# Minibinder design against a type I restriction enzyme R protein domain

The target is a bacterial type I restriction enzyme R protein N-terminal domain-containing protein.

Target sequence: MWDATPEITRAVTIKADRFPSPDPVFACSRGECKRADFIIVADTGRKRIILCIEMKATNAQDKGIIQQLKGAQCFVGYCREVGRLFWQARNFLGDYQYRFVSISHIGASKARTRIAGPKVIHDKPENMFRIPRPGQRLEFKHLV

Starting minibinder: MLEELLEILREQHGDPVSPDAKFPDNATIESIEAVKDDDGNRVLKLEYYDLETKEFGTIYIEK

Predicted complex (target, then binder):
């Protein structure tokens, strides 16, 4: 037996919006104080993924969503430094690859719907995978 | 490493990652979906497959 080694999935979901905004520290004029809704840090045994998810309101524009996903990345970056410096955890979260997803109630017109499976890896906020409708299920394996 | 992340966040903010997002120890994450509950609130739905019980399960996380 063999099929794949059982993938023991360990994941932590963080409601990033529940943490205080950094607006006492930053001017926030470039969107740097925005946060995404969720961050899932997952270890699948073969890959380590940090998945940042924004569930956008109707008609939210890409620029704002990208800023929120960038904010989630900044939040994780701060956690990386805290773990490295205060827990002395070498390379803390350093082997984790980012993936970015937005979930929308309107069709992603950017999609032109390149249905032929984009070759883009969704590892930057600007390259986020778009789920254009509620109820549209994304299989996790397509993000890794 | 995930345990250390939990400690970092709990010490700074109490328990912001508490069990509503916990998966079984031996499970695969299968899918991600945004759904609405009966009141119209948007909720993140995560499906998993428990490799020990051989059953699918679901976690719902409110925004």
């Amino acid at each position: 037996m063999w099929d794949a080694t059982p993938e023991i999935t360990r994941a932590v979901t963080i409601k990033a919006d529940r943490f205080p905004s950094p607006d006492p520290v930053f001017a926030c004029s470039r969107g740097e104080c925005k946060r995404a809704d969720f961050i899932i840090v997952a270890d699948t045994g073969r890959k380590r993924i940090i998945l940042c998810i924004e569930m956008k309101a109707t008609n939210a524009q890409d620029k704002g969503i990208i800023q929120q996903l960038k904010g989630a990345q900044c939040f994780v970056g701060y956690c990386r430094e805290v773990g490295r410096l205060f827990w002395q955890a070498r390379n803390f979260l350093g082997d984790y690859q980012y993936r970015f997803v937005s979930i929308s109630h309107i069709g992603a017109s950017k999609a032109r719907t390149r249905i032929a499976g984009p070759k883009v890896i969704h590892d930057k906020p600007e390259n986020m995978f778009r789920i254009p409708r509620p109820g549209q299920r994304l299989e996790f394996k397509h993000l890794v | 490493m995930l345990e250390e992340l939990l400690e970092i966040l709990r010490e700074q903010h109490g328990d912001p990652v508490s069990p509503d997002a916990k998966f079984p120890d031996n499970a695969t994450i299968e899918s991600i979906e945004a759904v609405k509950d009966d009141d119209g609130n948007r909720v993140l739905k995560l499906e998993y497959y428990d490799l020990e019980t051989k059953e699918f399960g679901t976690i719902y996380i409110e925004k």

All structures and binding effects described here are computed, and none has been measured.

## The helix and the strand faces

Variant 1 makes the binder mutations I8K, H13D, E33Q and R42D. Beforehand, Ile8 touches target Val82, Trp87 and Phe92, His13 meets target Phe19, Glu33 lies along target Gly135 to Arg137, and Arg42 hydrogen-bonds to the target backbone at Met55 and Lys56. Predicted binding is essentially unchanged, so the starting design remains the incumbent. Hydrophobic contact along the binder's helix thins, but new hydrogen bonds from Gln33 to target Gly135 and from Asp42 to target His105 may compensate.

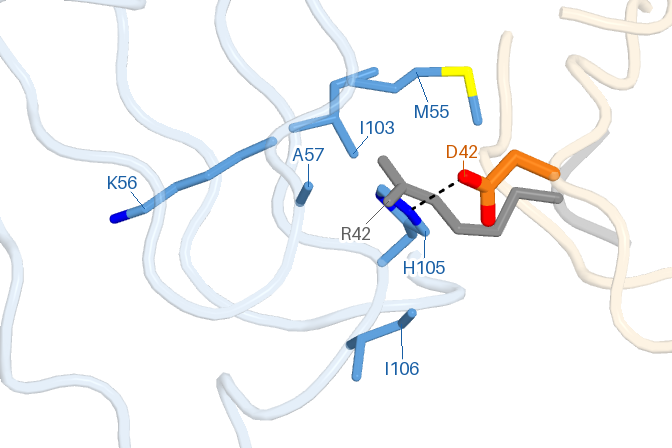
R42D, with the old side chain gray, the new one orange, and target residues including Met55, Lys56 and His105 blue. Dashes in these pictures mark polar contacts in a single prediction; the text goes by what most predictions agree on, which may be fewer bonds.

Variant 2 combines P24N, N26Y, A34Y and E62T. Binder Pro24 and Asn26 hardly engage the target, Ala34 rests on target Ile103 and pairs with the Gly135 backbone, and Glu62 has a backbone hydrogen bond to target Lys15. The set is predicted to diminish binding sharply. No reliable pose emerges, though tyrosine may be too large for the alanine's place.

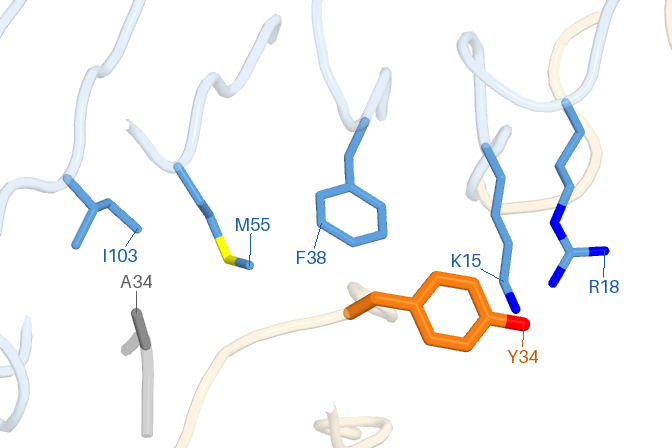
A34Y near target Met55 and Ile103, with the variant laid onto the earlier pose.

Variant 3 carries V17E, A27V, L44Q and K63R. In the incumbent, Val17 touches target Thr13 and Ile14, Ala27 pairs with target Thr9, Leu44 sits against target Phe38, and Lys63 forms a salt bridge with target Asp37. Predicted binding is greatly diminished. The binder cannot be placed with confidence, but a polar glutamine facing the phenylalanine ring is one plausible cost.

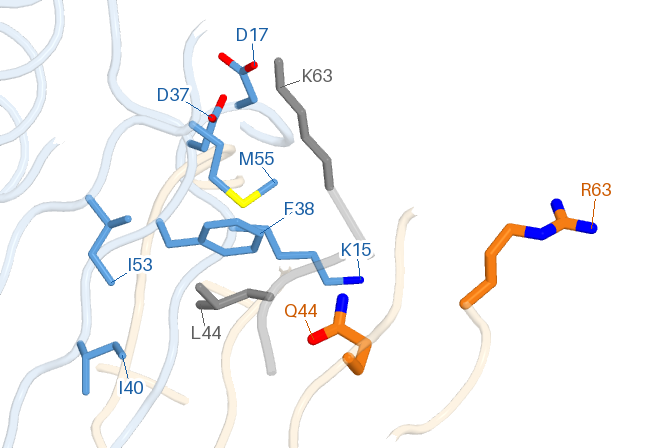
K63R and L44Q near target Asp37 and Phe38, overlaid on the earlier pose.

Variant 4 introduces E11R, I29S and L51F. Binder Glu11 touches target Trp87, Ile29 contacts target Thr9 and Phe140, and Leu51 has no lasting partner. Together the mutations are predicted to diminish binding. The pose is uncertain, although serine would presumably give up much of isoleucine's nonpolar contact.

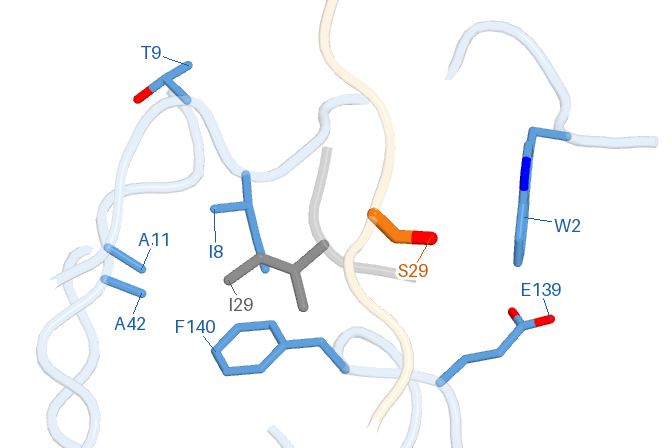
I29S beside target Thr9 and Phe140.

Variant 5 pairs I29V with L44E, changing the binder's isoleucine at target Thr9 and Phe140 and its leucine at target Phe38. This is predicted to diminish binding severely, and again no dependable pose results. Burying a charge seems a likelier cause than trimming a methyl group, but the two are not tested separately.

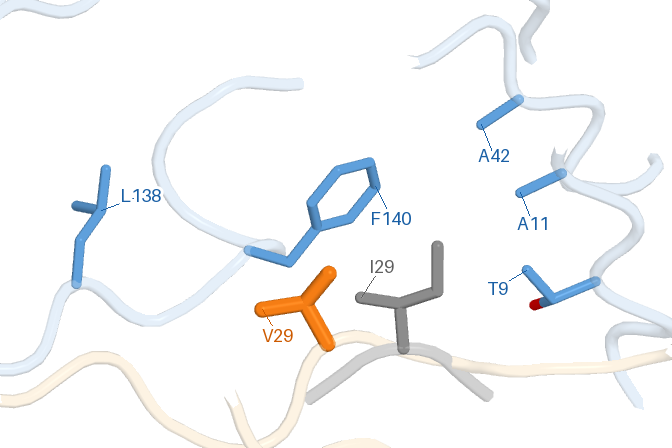
I29V near target Thr9 and Phe140, overlaid on the earlier pose.

## The strand edge at target Arg137 and Leu138

Variant 6 makes A21T, K22A, S31A and E33Q. Binder Ala21 grazes target Thr13, Lys22 has no steady contact, Ser31 hydrogen-bonds to target Arg137, and Glu33 lies along target Gly135 to Arg137. The combination is predicted to boost binding and becomes the incumbent.

Binder Gln33 now hydrogen-bonds to the backbone of target Gly135, Ala31 still touches target Arg137, and Ile32 gains contact with target Leu138. Unlike glutamate, glutamine can donate a hydrogen bond to a backbone carbonyl, which may suit this edge. The same bond appears in variant 1 without a net gain, so E33Q cannot take sole credit.

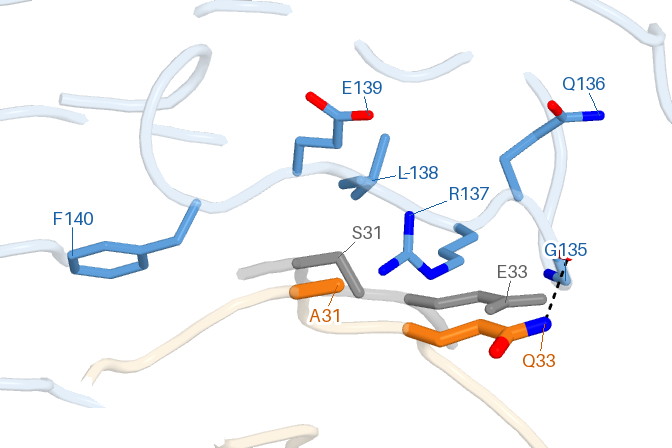
E33Q and S31A along target Gly135 to Phe140.

Variant 7 brings L5F, F23Y and I32K. Binder Leu5 sits against target Val41 and Cys79, Phe23 covers target Ala11, and Ile32 touches target Leu138 and Leu143. Binding is predicted to diminish steeply. With no trustworthy pose, the reasons are conjecture: phenylalanine may crowd the helix face, and lysine would put a charge against the target's leucines.

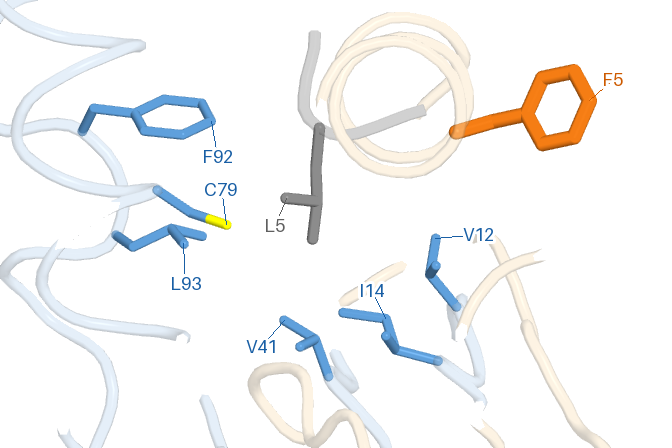
L5F near target Val41 and Cys79, overlaid on the earlier pose.

## Around target Lys15, Phe38 and Met55

Variant 8 consists of P19K, D20V and E62I. Binder Pro19 and Asp20 make no lasting contact, while Glu62 bonds through its backbone to target Lys15. These mutations are predicted to boost binding, and all three pass into the incumbent.

Binder Lys19 pairs with the backbone of target Lys15 and lies against target Arg18 and Phe19. Val20 also reaches that ring, and Ile62 keeps the existing backbone bond. Proline lacks an amide hydrogen and restricts the chain, so replacing it may let the loop settle along the target strand.

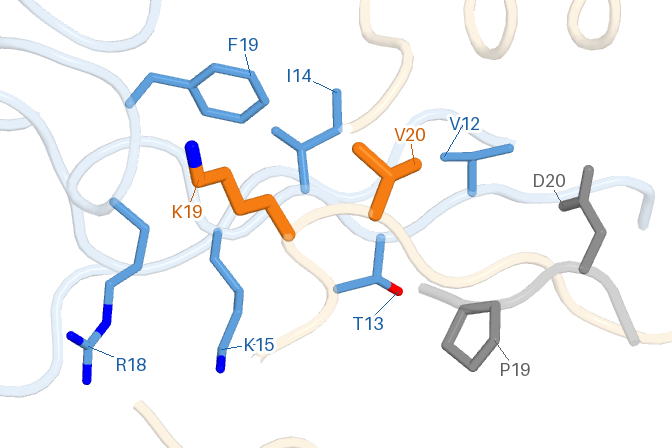
P19K and D20V near target Lys15, Arg18 and Phe19, with the old binder laid onto the new pose.

Variant 9 tries L6M, N26S and L44M. Binder Leu6 touches target Val12, Asn26 brushes target Ile8, and Leu44 meets target Phe38. Predicted binding diminishes. Met6 keeps its partner and Met44 extends to target Ile53 and Met55, but binder Ile29 loses its backbone bond to target Thr9. That loss, or the cost of ordering flexible methionines, may outweigh the added contact.

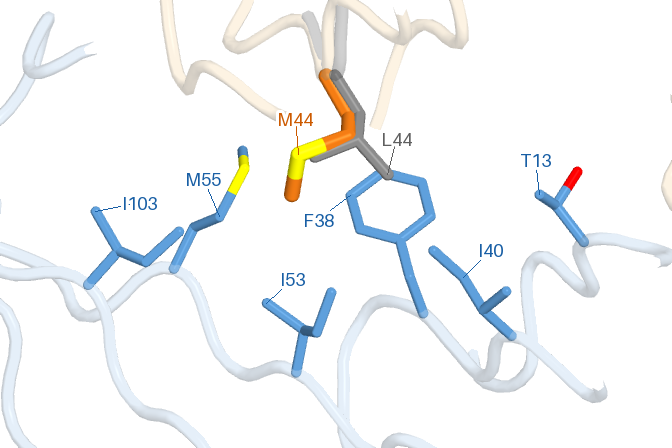
L44M among target Phe38, Ile53 and Met55.

Variant 10 combines E4F, E30L and A34P. Binder Glu4 lies against target Trp87 and Phe92, while Glu30 and Ala34 pair with the backbones of target Phe140 and Gly135, respectively. The variant is predicted to diminish binding, although Phe4 adds contact with target Ala89 and Leu30 with target Trp2. Binder Pro34 still touches target Met55 and Ile103 but loses the backbone bond, a likely penalty for a residue that cannot donate one.

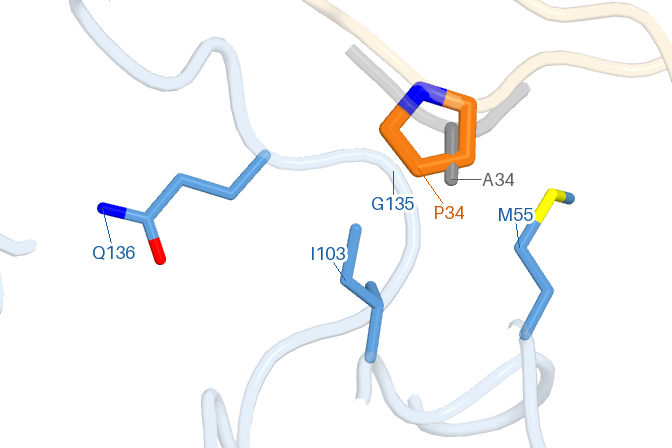
A34P beside target Met55, Ile103 and Gly135.

## The helix along target Val12, Trp87 and Phe92

Variant 11 pairs L6K with V43A. Binder Leu6 rests on target Val12, and Val43 only skims target Met55. The pair is predicted to boost binding and is carried forward. Both positions keep those contacts, while binder Ser18 gains a backbone bond to target Lys15, Phe23 reaches target Thr9, and Lys63 loses a salt bridge to target Asp17. Lysine's aliphatic stem may stand in for leucine with its charge in solvent, but the local contacts do not explain the gain.

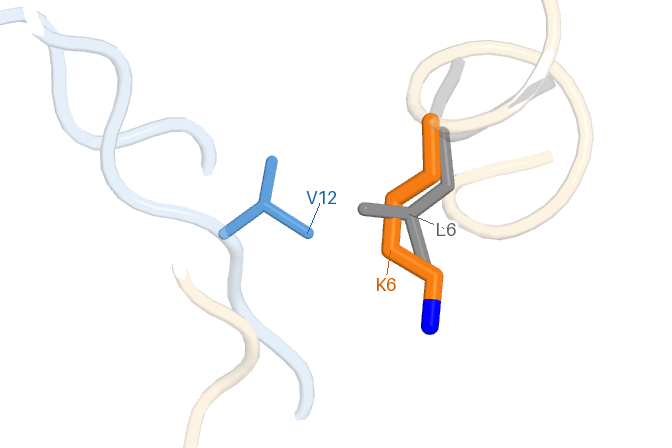
L6K against target Val12.

Variant 12 makes E7K and L51F. Binder Glu7 touches and hydrogen-bonds to target Trp87, and Leu51 by now contacts target Pro6 and Ile8. The effect is diminished predicted binding. Phe51 keeps the same partners, whereas Lys7 stays against the tryptophan without the hydrogen bond. Glutamate can accept a bond from the indole NH and lysine cannot, which may account for the decline.

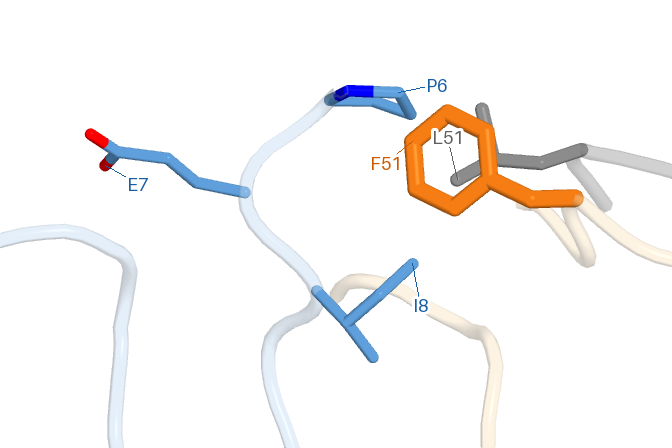
L51F beside target Pro6, Glu7 and Ile8.

Variant 13 carries M1Q, D25E and E30I. Binder Met1 lies among target Phe92, Leu93 and Tyr96, Asp25 has no regular partner, and Glu30 pairs with target Phe140. These changes are predicted to diminish binding. Ile30 preserves the pairing and Glu25 only grazes target Ile8. Binder Gln1 gains a hydrogen bond to the backbone of target Leu93 but leaves Tyr96, suggesting that this patch prefers a nonpolar side chain.

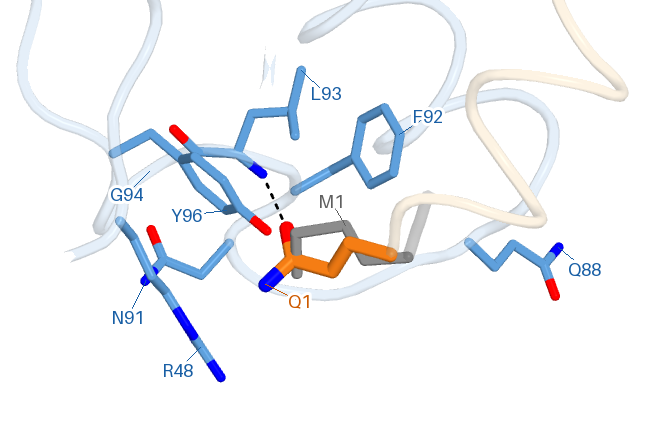
M1Q near target Phe92, Leu93 and Tyr96.

## The pairings at target Ala11 and Arg137 to Phe140

Variant 14 joins F23L to E30I. Binder Phe23 touches target Thr9 and Ala11 and bonds to the latter's backbone, as Glu30 does with target Phe140. Predicted binding holds about level, and the incumbent stays. All these contacts survive, probably because leucine covers enough surface and backbone pairing requires neither original side chain.

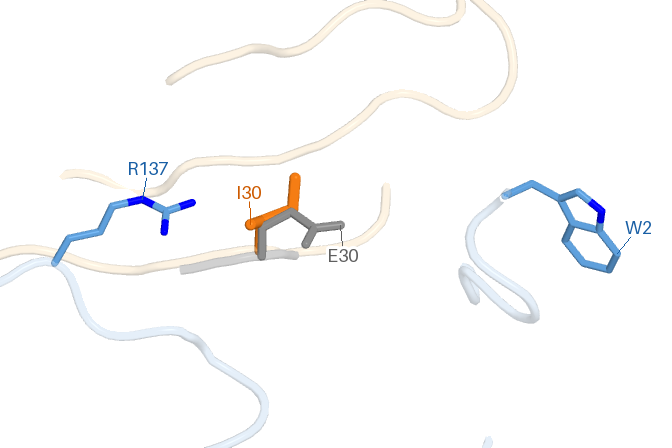
E30I with target Trp2 and Arg137.

Variant 15 introduces E4L, A31N and E47W. Binder Glu4 contacts target Trp87 and Phe92, Ala31 touches target Arg137, and Glu47 forms a salt bridge with that arginine. The three together are predicted to diminish binding. Leu4 retains its partners, Asn31 hydrogen-bonds to the arginine, and Trp47 lies against it. These neutral contacts may be a poor exchange for the charge pair.

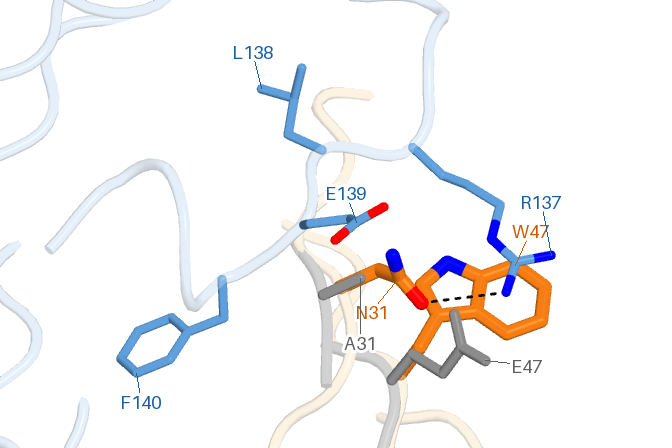
A31N and E47W around target Arg137.

Variant 16 tries P16K, F23L and I29L. Binder Pro16 now has no steady contact, Phe23 meets target Thr9 and Ala11, and Ile29 touches target Thr9 and Phe140. Little change in binding is predicted, so none is kept. Lys16 stays uninvolved, Leu23 holds target Ala11, and Leu29 keeps its neighbours while losing a backbone bond to target Thr9. Leucine appears tolerable at both sites.

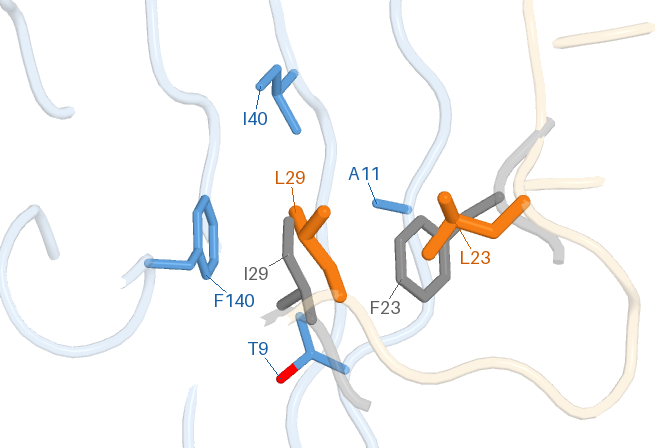
I29L and F23L near target Thr9, Ala11 and Phe140.

## The helix face and the patch at target Phe38

Variant 17 regroups E7K, P16K and E30I. Binder Glu7 hydrogen-bonds to target Trp87, Pro16 is unengaged, and Glu30 pairs with target Phe140. Binding is predicted to diminish. Lys7 scarcely reaches the tryptophan, while the other two positions behave as before. Since P16K and E30I each appear in neutral variants, E7K is the likeliest cause, consistent with variant 12.

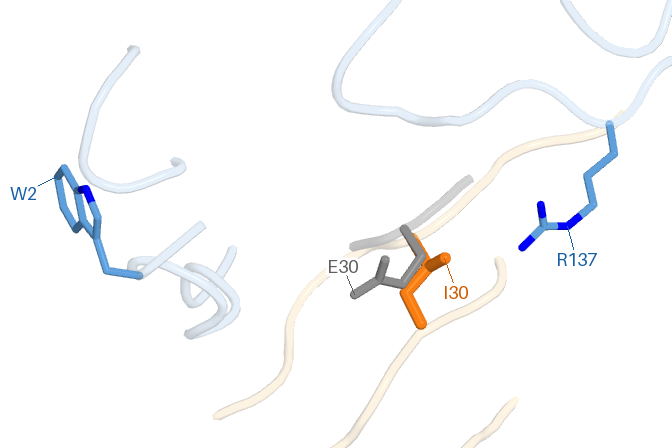
E30I near target Trp2 and Arg137.

Variant 18 makes E7L, L44Y, L51I and I62L. Binder Glu7 bonds to target Trp87, Leu44 touches target Phe38 and Ile53, Leu51 meets target Pro6 and Ile8, and Ile62 has its backbone bond to target Lys15. The set is predicted to diminish binding greatly. Ile51 and Leu62 preserve their contacts, but Leu7 all but leaves the tryptophan. Binder Tyr44 gains a hydrogen bond to target Asp37, yet its bulk may shift the binder, whose Ser18 and Ile29 lose backbone bonds to the target.

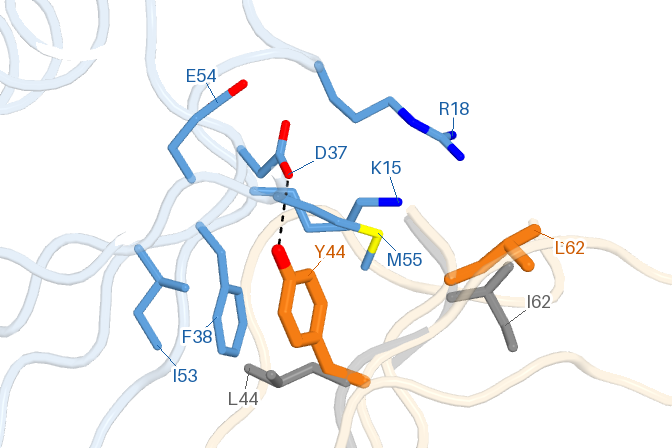
L44Y and I62L near target Lys15, Asp37, Phe38 and Ile53.

Variant 19 pairs L5A with P24E. Binder Leu5 sits against target Val41 and Cys79, and Pro24 brushes target Thr9. Predicted binding is sharply diminished. Glu24 finds no steady partner, Ala5 touches only target Phe92, and binder Met1, Glu4 and Ile8 each lose contact with part of the target. The leucine probably seats the whole helix.

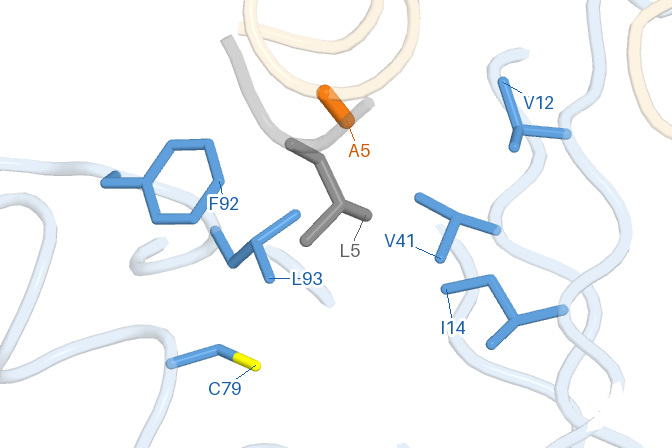
L5A among target Val41, Cys79 and Phe92.

## The whole interface

The best design is variant 11, which carries L6K, P19K, D20V, A21T, K22A, S31A, E33Q, V43A and E62I. Together these are predicted to boost binding greatly over the start, with a confidently modelled interface.

Final minibinder: MLEELKEILREQHGDPVSKVTAFPDNATIEAIQAVKDDDGNRALKLEYYDLETKEFGTIYIIK

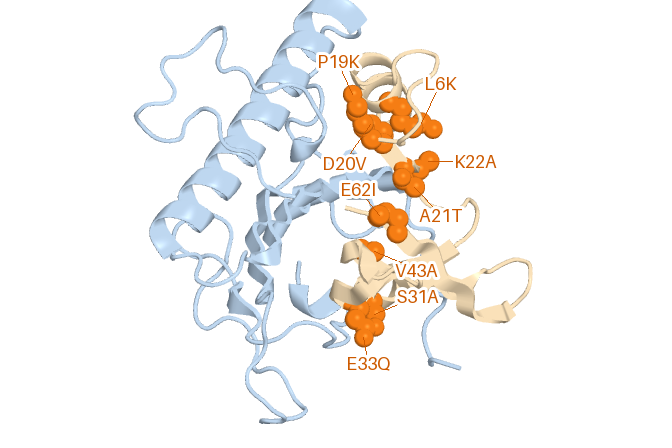
The final complex, with the target pale blue, the binder pale orange, and side chains that differ from the start as orange spheres.

The predictions favor a binder that pairs its backbone with the target's at Thr9, Ala11, Thr13 and Lys15, and again at Gly135, Leu138 and Phe140. Side-chain preferences are inferences, because every variant changes more than one residue. The favored arrangement has lysine and valine at binder positions 19 and 20, glutamine at 33 and a small alanine at 34, with proline best avoided at both 19 and 34.

On the binder's helix face, the predictions favor nonpolar Met1, a leucine-sized residue at position 5, and Glu7 as a hydrogen-bond acceptor for target Trp87. On its strands they favor hydrophobic Ile32, Leu44 against target Phe38, and acidic Glu47 opposite target Arg137. Binder positions 23 and 29 accept leucine, position 6 accepts lysine, and 16 and 30 seem permissive.

They disfavor charge at binder position 32, polar or bulkier replacements at 44, and resizing position 5. Extra hydrophobic contact does not appear to repay losing the hydrogen bond to target Gly135's backbone at position 34, and a nonpolar residue seems no substitute for either binder Glu7 or Glu47.